# Design review: a nanobody against DarP

The target was the dual-action ribosomal maturation protein DarP from Piscirickettsiaceae.

Target sequence: MNQEEARAAELISKTQIKREADDLVALGKRIADLSQDQFDGMPLTDDLRQAIVVARKLSKGGAIKRQFKYIGKLLRSTDVEGINQAIERQLDKDRAATARLHMIEQWRDKLVEQGDAALSEFLVNYPQADRQHIRQLQRKANQELEKQKPPAAARKIFQYIKELSVND

Starting nanobody, numbered sequentially along the chain: QWQLVESGGGLVQAGGSLRLSCTASGFISSKFYVGWYRQTAGNEREWVALIFKFGTERYADSVKGRFTISRDNAKNTVYLQMNSLKPEDTAVYYCTALKLGGGPGPVEYWGQGTPVTVSS

Computed backbone of the complex, before any changes:
Amino acid sequence: MNQEEARAAELISKTQIKREADDLVALGKRIADLSQDQFDGMPLTDDLRQAIVVARKLSKGGAIKRQFKYIGKLLRSTDVEGINQAIERQLDKDRAATARLHMIEQWRDKLVEQGDAALSEFLVNYPQADRQHIRQLQRKANQELEKQKPPAAARKIFQYIKELSVND
Amino acid sequence: QWQLVESGGGLVQAGGSLRLSCTASGFISSKFYVGWYRQTAGNEREWVALIFKFGTERYADSVKGRFTISRDNAKNTVYLQMNSLKPEDTAVYYCTALKLGGGPGPVEYWGQGTPVTVSS
């Protein structure tokens, strides 16, 4: 390796080290922004956990920046891959839970609106469901809409579908 | 800011027609159940018609065959075409938009109402 190639390799390495350090500081900030339940479930060493607890309590920009730089240093000697995977699993859970709730809302709205046609379609996807129970709720939900009553039956449809979905 | 604005009410002779409009602003009405209710002095509100989120139309027995509800999504507007009007159709007509919601519960919007008078 000639001198110019050695110097170029050194400059690339210094740039990569700085970029990796900045990435670790960003990771520390992501961990600090988690909810308490999510944070408690992270695979963190005691030192790293305590450092992030301290960072979450700080209010001044200079102290915060120094604390996250320190957290980034601690992260260099930890299982960053394991932490990233734990965060990714939490994000996938959140997305899946949101999509499930939206699907349940769509089925409830379909069932209220489209009567027997929607019920037949629903039972293809949920063959364990009680046809007569849903039909009674559909009738009540439409009566409540007509009379401007609180939508209690529609809420019961939502809860029933939610219960059916849990056992999959 | 959200609102519902009704228009198209007025005075009409028995046997005549009116078209009520309900224009939403601040939200997308096609994601809501949109309907018409009417009220005379001293009485409870009476349901007239509903158009559902997926386009199904429902009518009270008293107006079935005479009234038609429809939706123009491009204008964010729901219409009530009222034909063969009778003196008993005289009321203040209210447009509503209802979203049932998930966990936090339903969201409901109402217009200020548009008076309709049917003379003999």
């Amino acid at each position: 390796m000639n001198q110019e190639e050695a110097r170029a390799a050194e400059l690339i390495s210094k740039t990569q080290i700085k970029r990796e350090a900045d990435d670790l500081v960003a990771l520390g900030k992501r961990i600090a922004d988690l909810s308490q339940d999510q944070f408690d479930g992270m695979p963190l060493t005691d030192d790293l956990r305590q450092a992030i607890v301290v960072a979450r309590k700080l209010s001044k920009g200079g102290a915060i920046k120094r604390q996250f730089k320190y957290i980034g240093k601690l992260l260099r000697s930890t299982d960053v891959e394991g932490i990233n995977q734990a965060i990714e699993r939490q994000l996938d859970k959140d997305r899946a839970a949101t999509a499930r709730l939206h699907m349940i809302e769509q089925w409830r709205d379909k069932l209220v609106e489209q009567g027997d046609a929607a019920l037949s379609e629903f039972l293809v996807n949920y063959p364990q469901a009680d046809r007569q129970h849903i039909r009674q709720l559909q009738r009540k939900a439409n009566q409540e809409l007509e009379k401007q009553k609180p939508p209690a039956a529609a809420r019961k449809i939502f809860q029933y579908i939610k219960e059916l979905s849990v056992n999959d | 800011q959200w609102q519902l604005v009704e228009s198209g009410g007025g005075l009409v002779q028995a046997g005549g027609s009116l078209r009520l409009s309900c224009t939403a602003s601040g939200f997308i009405s096609s994601k809501f159940y949109v309907g018409w209710y009417r009220q005379t002095a001293g009485n409870e509100r009476e349901w007239v018609a509903l158009i559902f989120k997926f386009g199904t139309e429902r009518y009270a027995d008293s107006v079935k065959g005479r009234f038609t509800i429809s939706r123009d999504n491009a204008k964010n507007t729901v219409y009530l075409q009222m034909n063969s009007l009778k003196p008993e159709d005289t009321a203040v007509y209210y447009c509503t938009a209802l979203k049932l919601g998930g966990g936090p519960g339903p969201v409901e919007y109402w217009g200020q109402g548009t008076p309709v008078t049917v003379s003999s």

All structures and effects of sequence changes were inferred from computational predictions, not measured.

Round 1. Pro104Arg gave a predicted interface that was likely better than the starting design's. Neither proline nor arginine made steady contact with the target from this position in the binder's CDR3, so the contacts did not explain the gain. Removing proline's backbone constraint may have helped the loop settle. The change was carried forward.

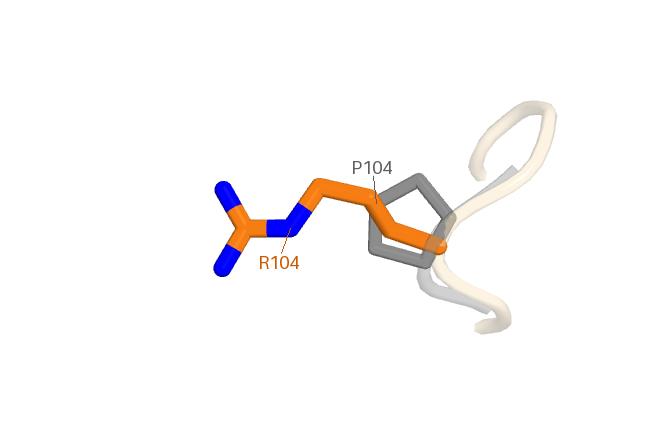
Pro104Arg, with the old side chain gray and the new one orange; target residues, blue in these close-ups, are too distant to be drawn here. Dashes in these pictures mark polar contacts in a single prediction; the text follows the consensus of the predictions, so the two can differ.

Round 2. For Gly102Ser in CDR3, the computed verdict was an equivalent binder. Glycine had hydrogen-bonded to target Glu105 through its backbone. Serine also bonded to Glu105 and rested against it and target Phe158, while binder Tyr33 gained packing against target Asp109. The added contact brought no clear benefit, and glycine stayed.

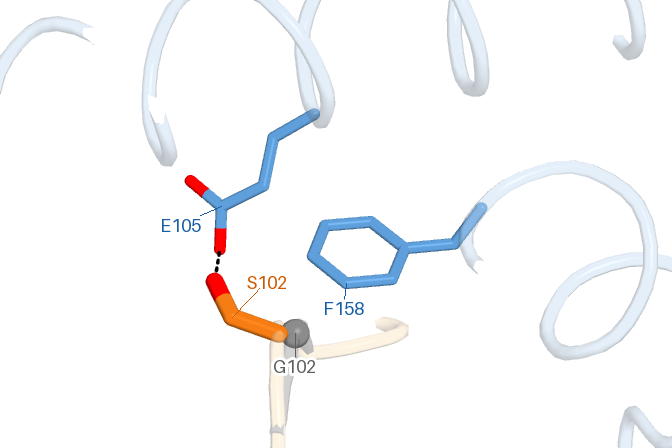
Gly102Ser beside target Glu105 and Phe158.

Round 3. Phe52Val/Glu108Asn was predicted to make a far worse binder than the best design so far. Phe52 in CDR2 had lain against target Glu113 and Leu145, whereas Glu108 in CDR3 had no steady partner. The variant could not be placed reliably on the target. Valine may have been too short to replace the aromatic ring, but the two changes were not separated. Both were dropped.

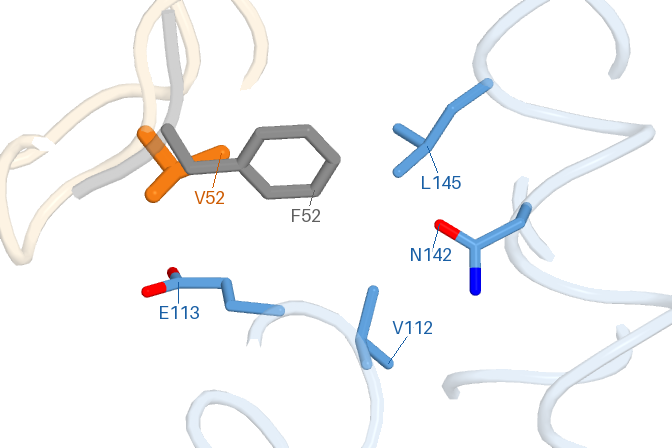
Phe52Val with target Val112, Glu113, Asn142 and Leu145.

Round 4. With Phe54Lys/Pro106Val, the modelled interface was likely worse than that of the best design so far. Phe54 in CDR2 had covered target Asp109, Lys110 and Glu113, and its backbone had bonded to Glu113. Pro106 in CDR3 had sat against target Pro151. No dependable pose emerged for the variant. A flexible lysine might cover the helix poorly and be repelled by target Lys110, though losing the proline could also have mattered. Neither change was kept.

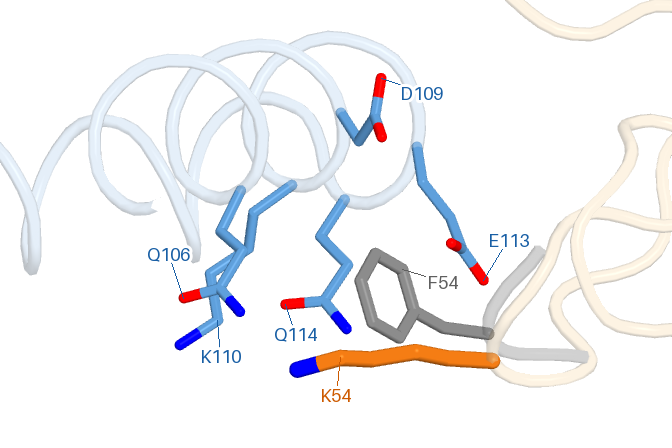
Phe54Lys with the target helix around Asp109, Lys110 and Glu113.

Round 5. The predicted verdict on Gly55Tyr/Gly105Asp was an impaired binder. In CDR2, the backbone hydrogen bond from Gly55 to target Glu113 gave way to a glancing tyrosine contact. In CDR3, Gly105 had lacked a steady partner, and aspartate only grazed target Arg155. Binder Lys53 gained a backbone bond to Glu113, while binder Leu100 lost its packing against target Ala154. Either replacement could have strained a loop by removing glycine's flexibility, and both were discarded.

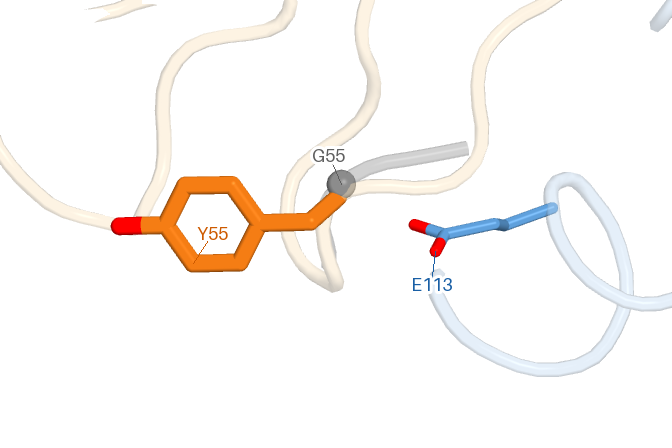
Gly55Tyr next to target Glu113.

Round 6. Phe52Arg/Arg58Lys, both in CDR2, probably made a far worse binder, according to the prediction. Phe52 had packed against target Glu113 and Leu145, and Arg58 had hydrogen-bonded to target Asn142. The variant's position on the target was uncertain. A charged group may have been unwelcome beside Leu145, or the shorter lysine may have failed to reach Asn142. The original residues stayed.

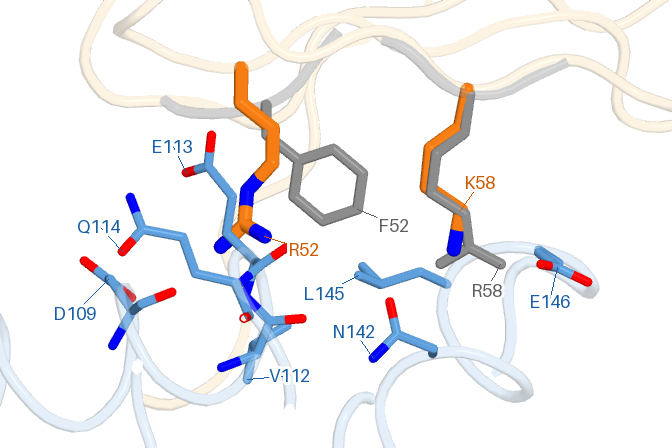
Phe52Arg/Arg58Lys laid onto the earlier design's pose, with target residues including Glu113, Asn142 and Leu145.

Round 7. Phe32Leu in CDR1 produced a computed interface far better than that of the best design so far. Phenylalanine had made no steady target contact, but leucine nestled against target Asp109, Val112 and Leu145. Binder Lys53 gained a hydrogen bond to target Gln106 and a backbone bond to target Glu113. Meanwhile binder Tyr33 lost its bond to Asp109 and its packing against Leu145, and framework Tyr37 lost its bond to the Leu145 backbone. The smaller, branched side chain apparently fitted this largely nonpolar patch and let the interface rearrange. Leu32 was carried forward.

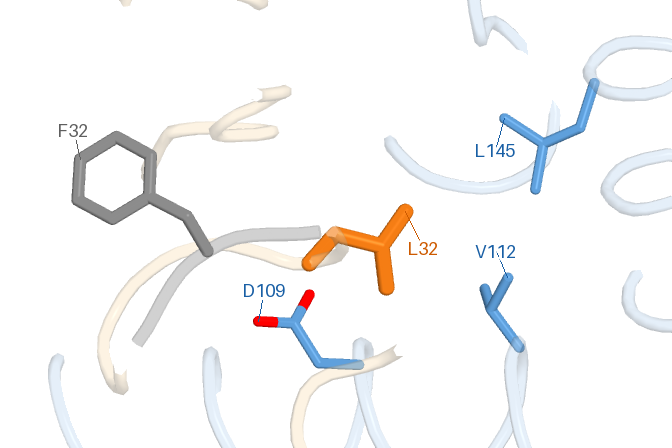
Phe32Leu with target Asp109, Val112 and Leu145, the old binder laid onto the new pose.

Round 8. For Lys31Met/Gly102Tyr, the modelled verdict was an improved binder. Position 31 in CDR1 had no steady target contact before or after. In CDR3, Tyr102 exchanged glycine's backbone bond to target Glu105 for packing against target Leu101, Glu105 and Phe158. A broad ring plausibly suited this surface better than the small serine of round 2, although methionine's contribution could not be separated out. Both changes were kept.

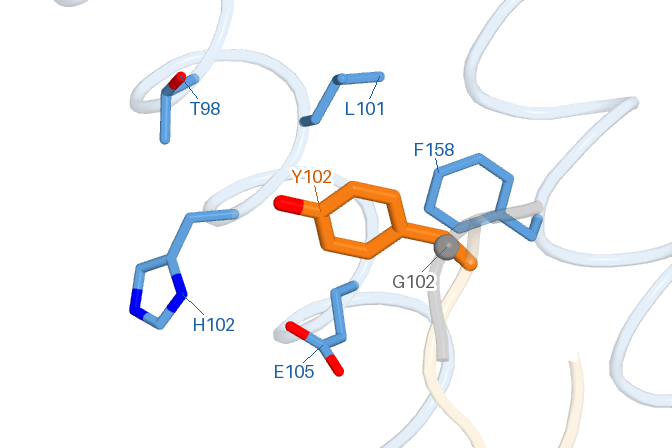
Gly102Tyr with target Thr98, Leu101, His102, Glu105 and Phe158.

Round 9. Gly101Glu in CDR3 was predicted to weaken binding relative to the best design so far. The glycine backbone had hydrogen-bonded to target Arg108, whereas glutamate only brushed target Glu105. Binder Leu100 took over the backbone bond to Arg108, binder Tyr33 and Phe52 replaced Leu32 against target Leu145, and binder Tyr102 lost its packing with Glu105. Added bulk and a negative charge near another acid may have displaced the loop. Glycine was retained.

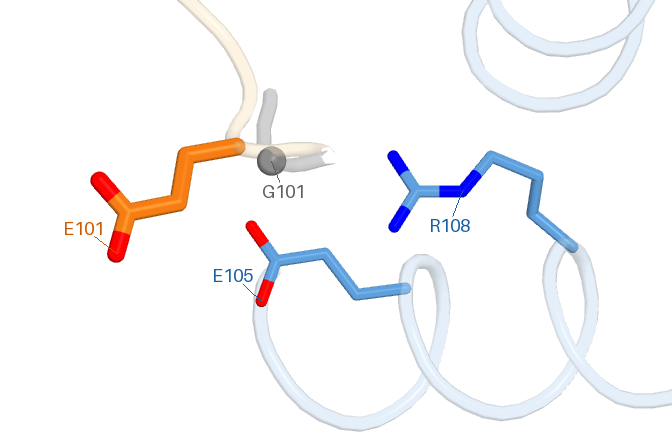
Gly101Glu near target Glu105 and Arg108.

Round 10. Gly55Leu left the predicted interface about equal to that of the best design so far. Leucine preserved the CDR2 backbone bond to target Glu113 and added no contact. Glycine was therefore not essential here, which suggested that round 5 had suffered from tyrosine in particular or from the accompanying aspartate. The change was not adopted.

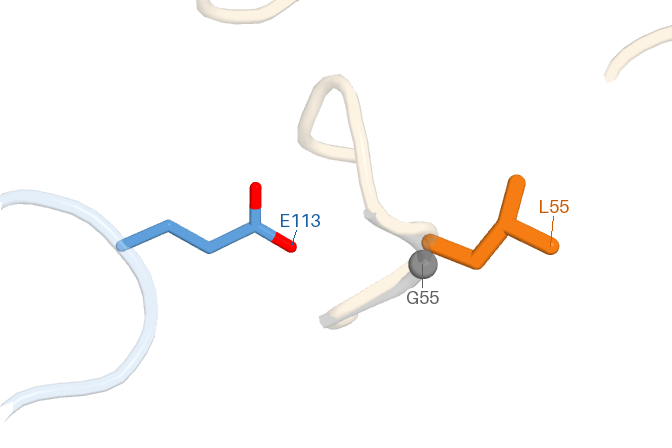
Gly55Leu beside target Glu113.

Round 11. The computed verdict on Leu32Glu was a severely impaired binder. Leucine had fitted against target Asp109, Val112 and Leu145, and with glutamate no reliable binding arrangement was found. A carboxylate would presumably be costly to bury against the nonpolar residues and would be repelled by Asp109. Leucine stayed.

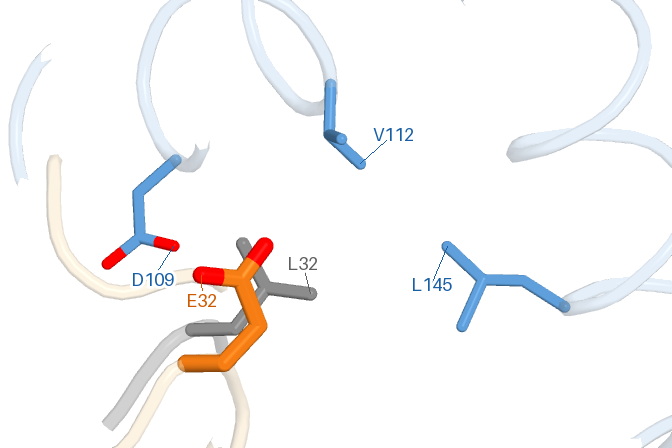
Leu32Glu with target Asp109, Val112 and Leu145.

Round 12. Lys53Ser in CDR2 was, as modelled, probably a far worse binder. Lysine had formed a salt bridge with target Asp109, packed against it and hydrogen-bonded to target Gln106. Serine kept only the backbone bond to target Glu113, apparently lacking both the reach and the charge for the rest. The change was rejected.

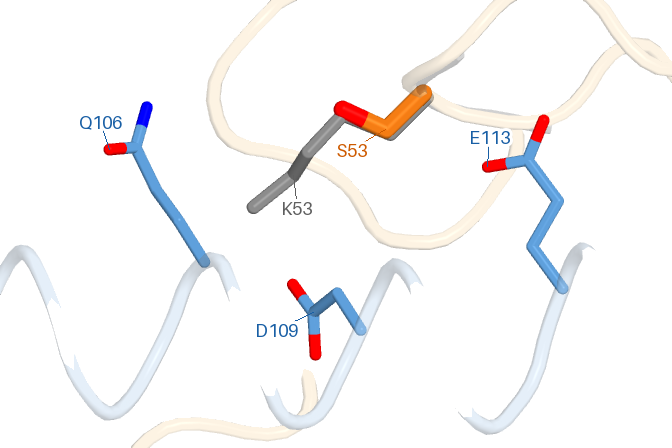
Lys53Ser with target Gln106, Asp109 and Glu113.

Round 13. With Glu108Ala in CDR3, the computed interface was likely on a par with that of the best design so far. Glutamate had only skimmed target Gln148, and alanine made no steady contact. Binder Arg58 gained a hydrogen bond to the backbone of target Glu113. The neutral result suggested a dispensable side chain and pointed toward Phe52Val as the problem in round 3, without proving it. Glutamate remained.

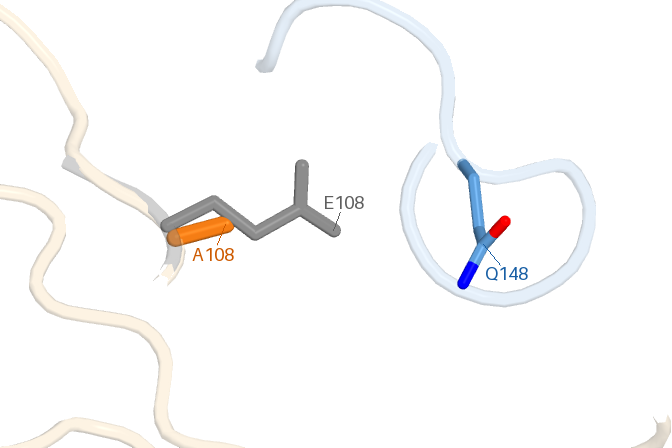
Glu108Ala near target Gln148.

Round 14. For Leu98Phe in CDR3, the predicted verdict was an equivalent binder. Leucine had scarcely reached target Leu145, whereas phenylalanine packed against it. Binder Leu100 regained contact with target Ala154, but binder Leu32 lost its packing against target Val112. These gains and losses may have cancelled out, and the change was not kept.

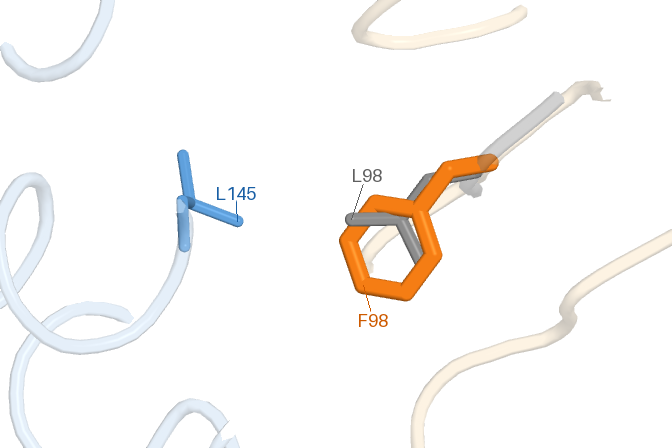
Leu98Phe beside target Leu145.

Round 15. Lys53Tyr was predicted to bind far worse than the best design so far. Like serine, tyrosine retained the backbone bond to target Glu113 but lost the interactions with target Gln106 and Asp109. Binder Leu32 also came away from target Val112, and binder Phe54 from Asp109. A new bond from binder Arg58 to the Val112 backbone and a salt bridge from binder Lys99 to target Glu105 did not compensate. Bulk seemed no substitute for a flexible, positively charged side chain, and lysine stayed.

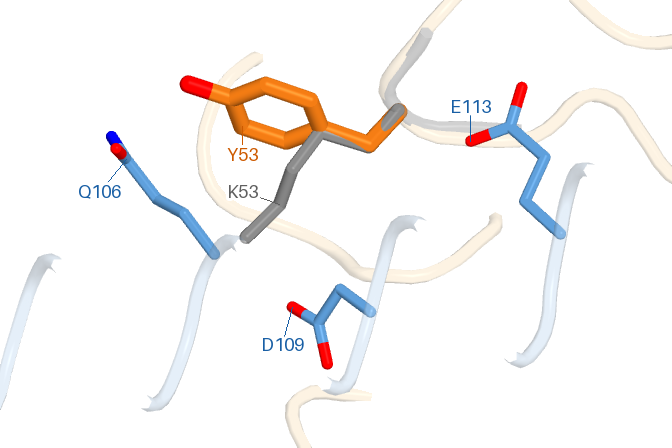
Lys53Tyr with target Gln106, Asp109 and Glu113.

The best design overall came from round 8 and carried Lys31Met/Phe32Leu/Gly102Tyr/Pro104Arg. It was predicted to bind far better than the starting nanobody, with a confidently modelled interface.

Final sequence: QWQLVESGGGLVQAGGSLRLSCTASGFISSMLYVGWYRQTAGNEREWVALIFKFGTERYADSVKGRFTISRDNAKNTVYLQMNSLKPEDTAVYYCTALKLGYGRGPVEYWGQGTPVTVSS

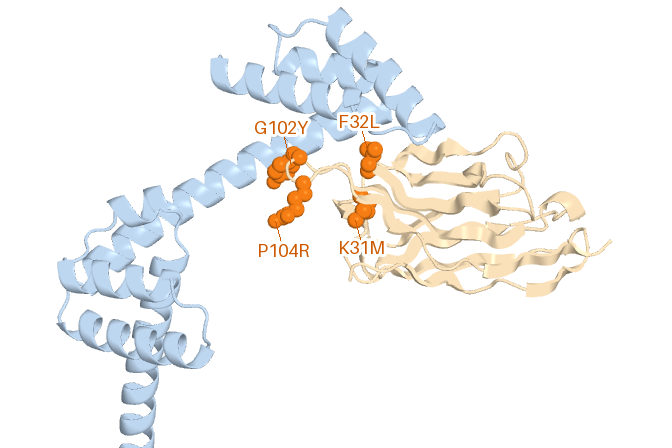
The final complex, with the target pale blue, the binder pale orange and the side chains that differ from the start as orange spheres.

The predictions favored a binder anchored around target Asp109, Val112, Glu113 and Leu145. The clearest preferences were a branched hydrophobic side chain, leucine, at binder position 32, and a long positive one, lysine, at position 53 to reach target Asp109 and Gln106. CDR2 also held target Glu113 through backbone hydrogen bonds from positions 53 to 56 and through the Thr56 side chain.

Aromatic rings appeared preferable at binder positions 52 and 54 over the Glu113 region, and at 102 against target Leu101 and Phe158, although that evidence came from paired changes. In CDR3, Leu100 and Pro106 supplied nonpolar packing against target Pro151, glycine suited position 101 beside target Arg108, and arginine was favored over proline at 104 without a contact to explain it.

The predictions argued against glutamate at binder positions 32 and 101, both near target acids, and against giving up the Lys53 salt bridge. Extra contact alone, as with binder Ser102 or Phe98, was not enough to improve predicted binding.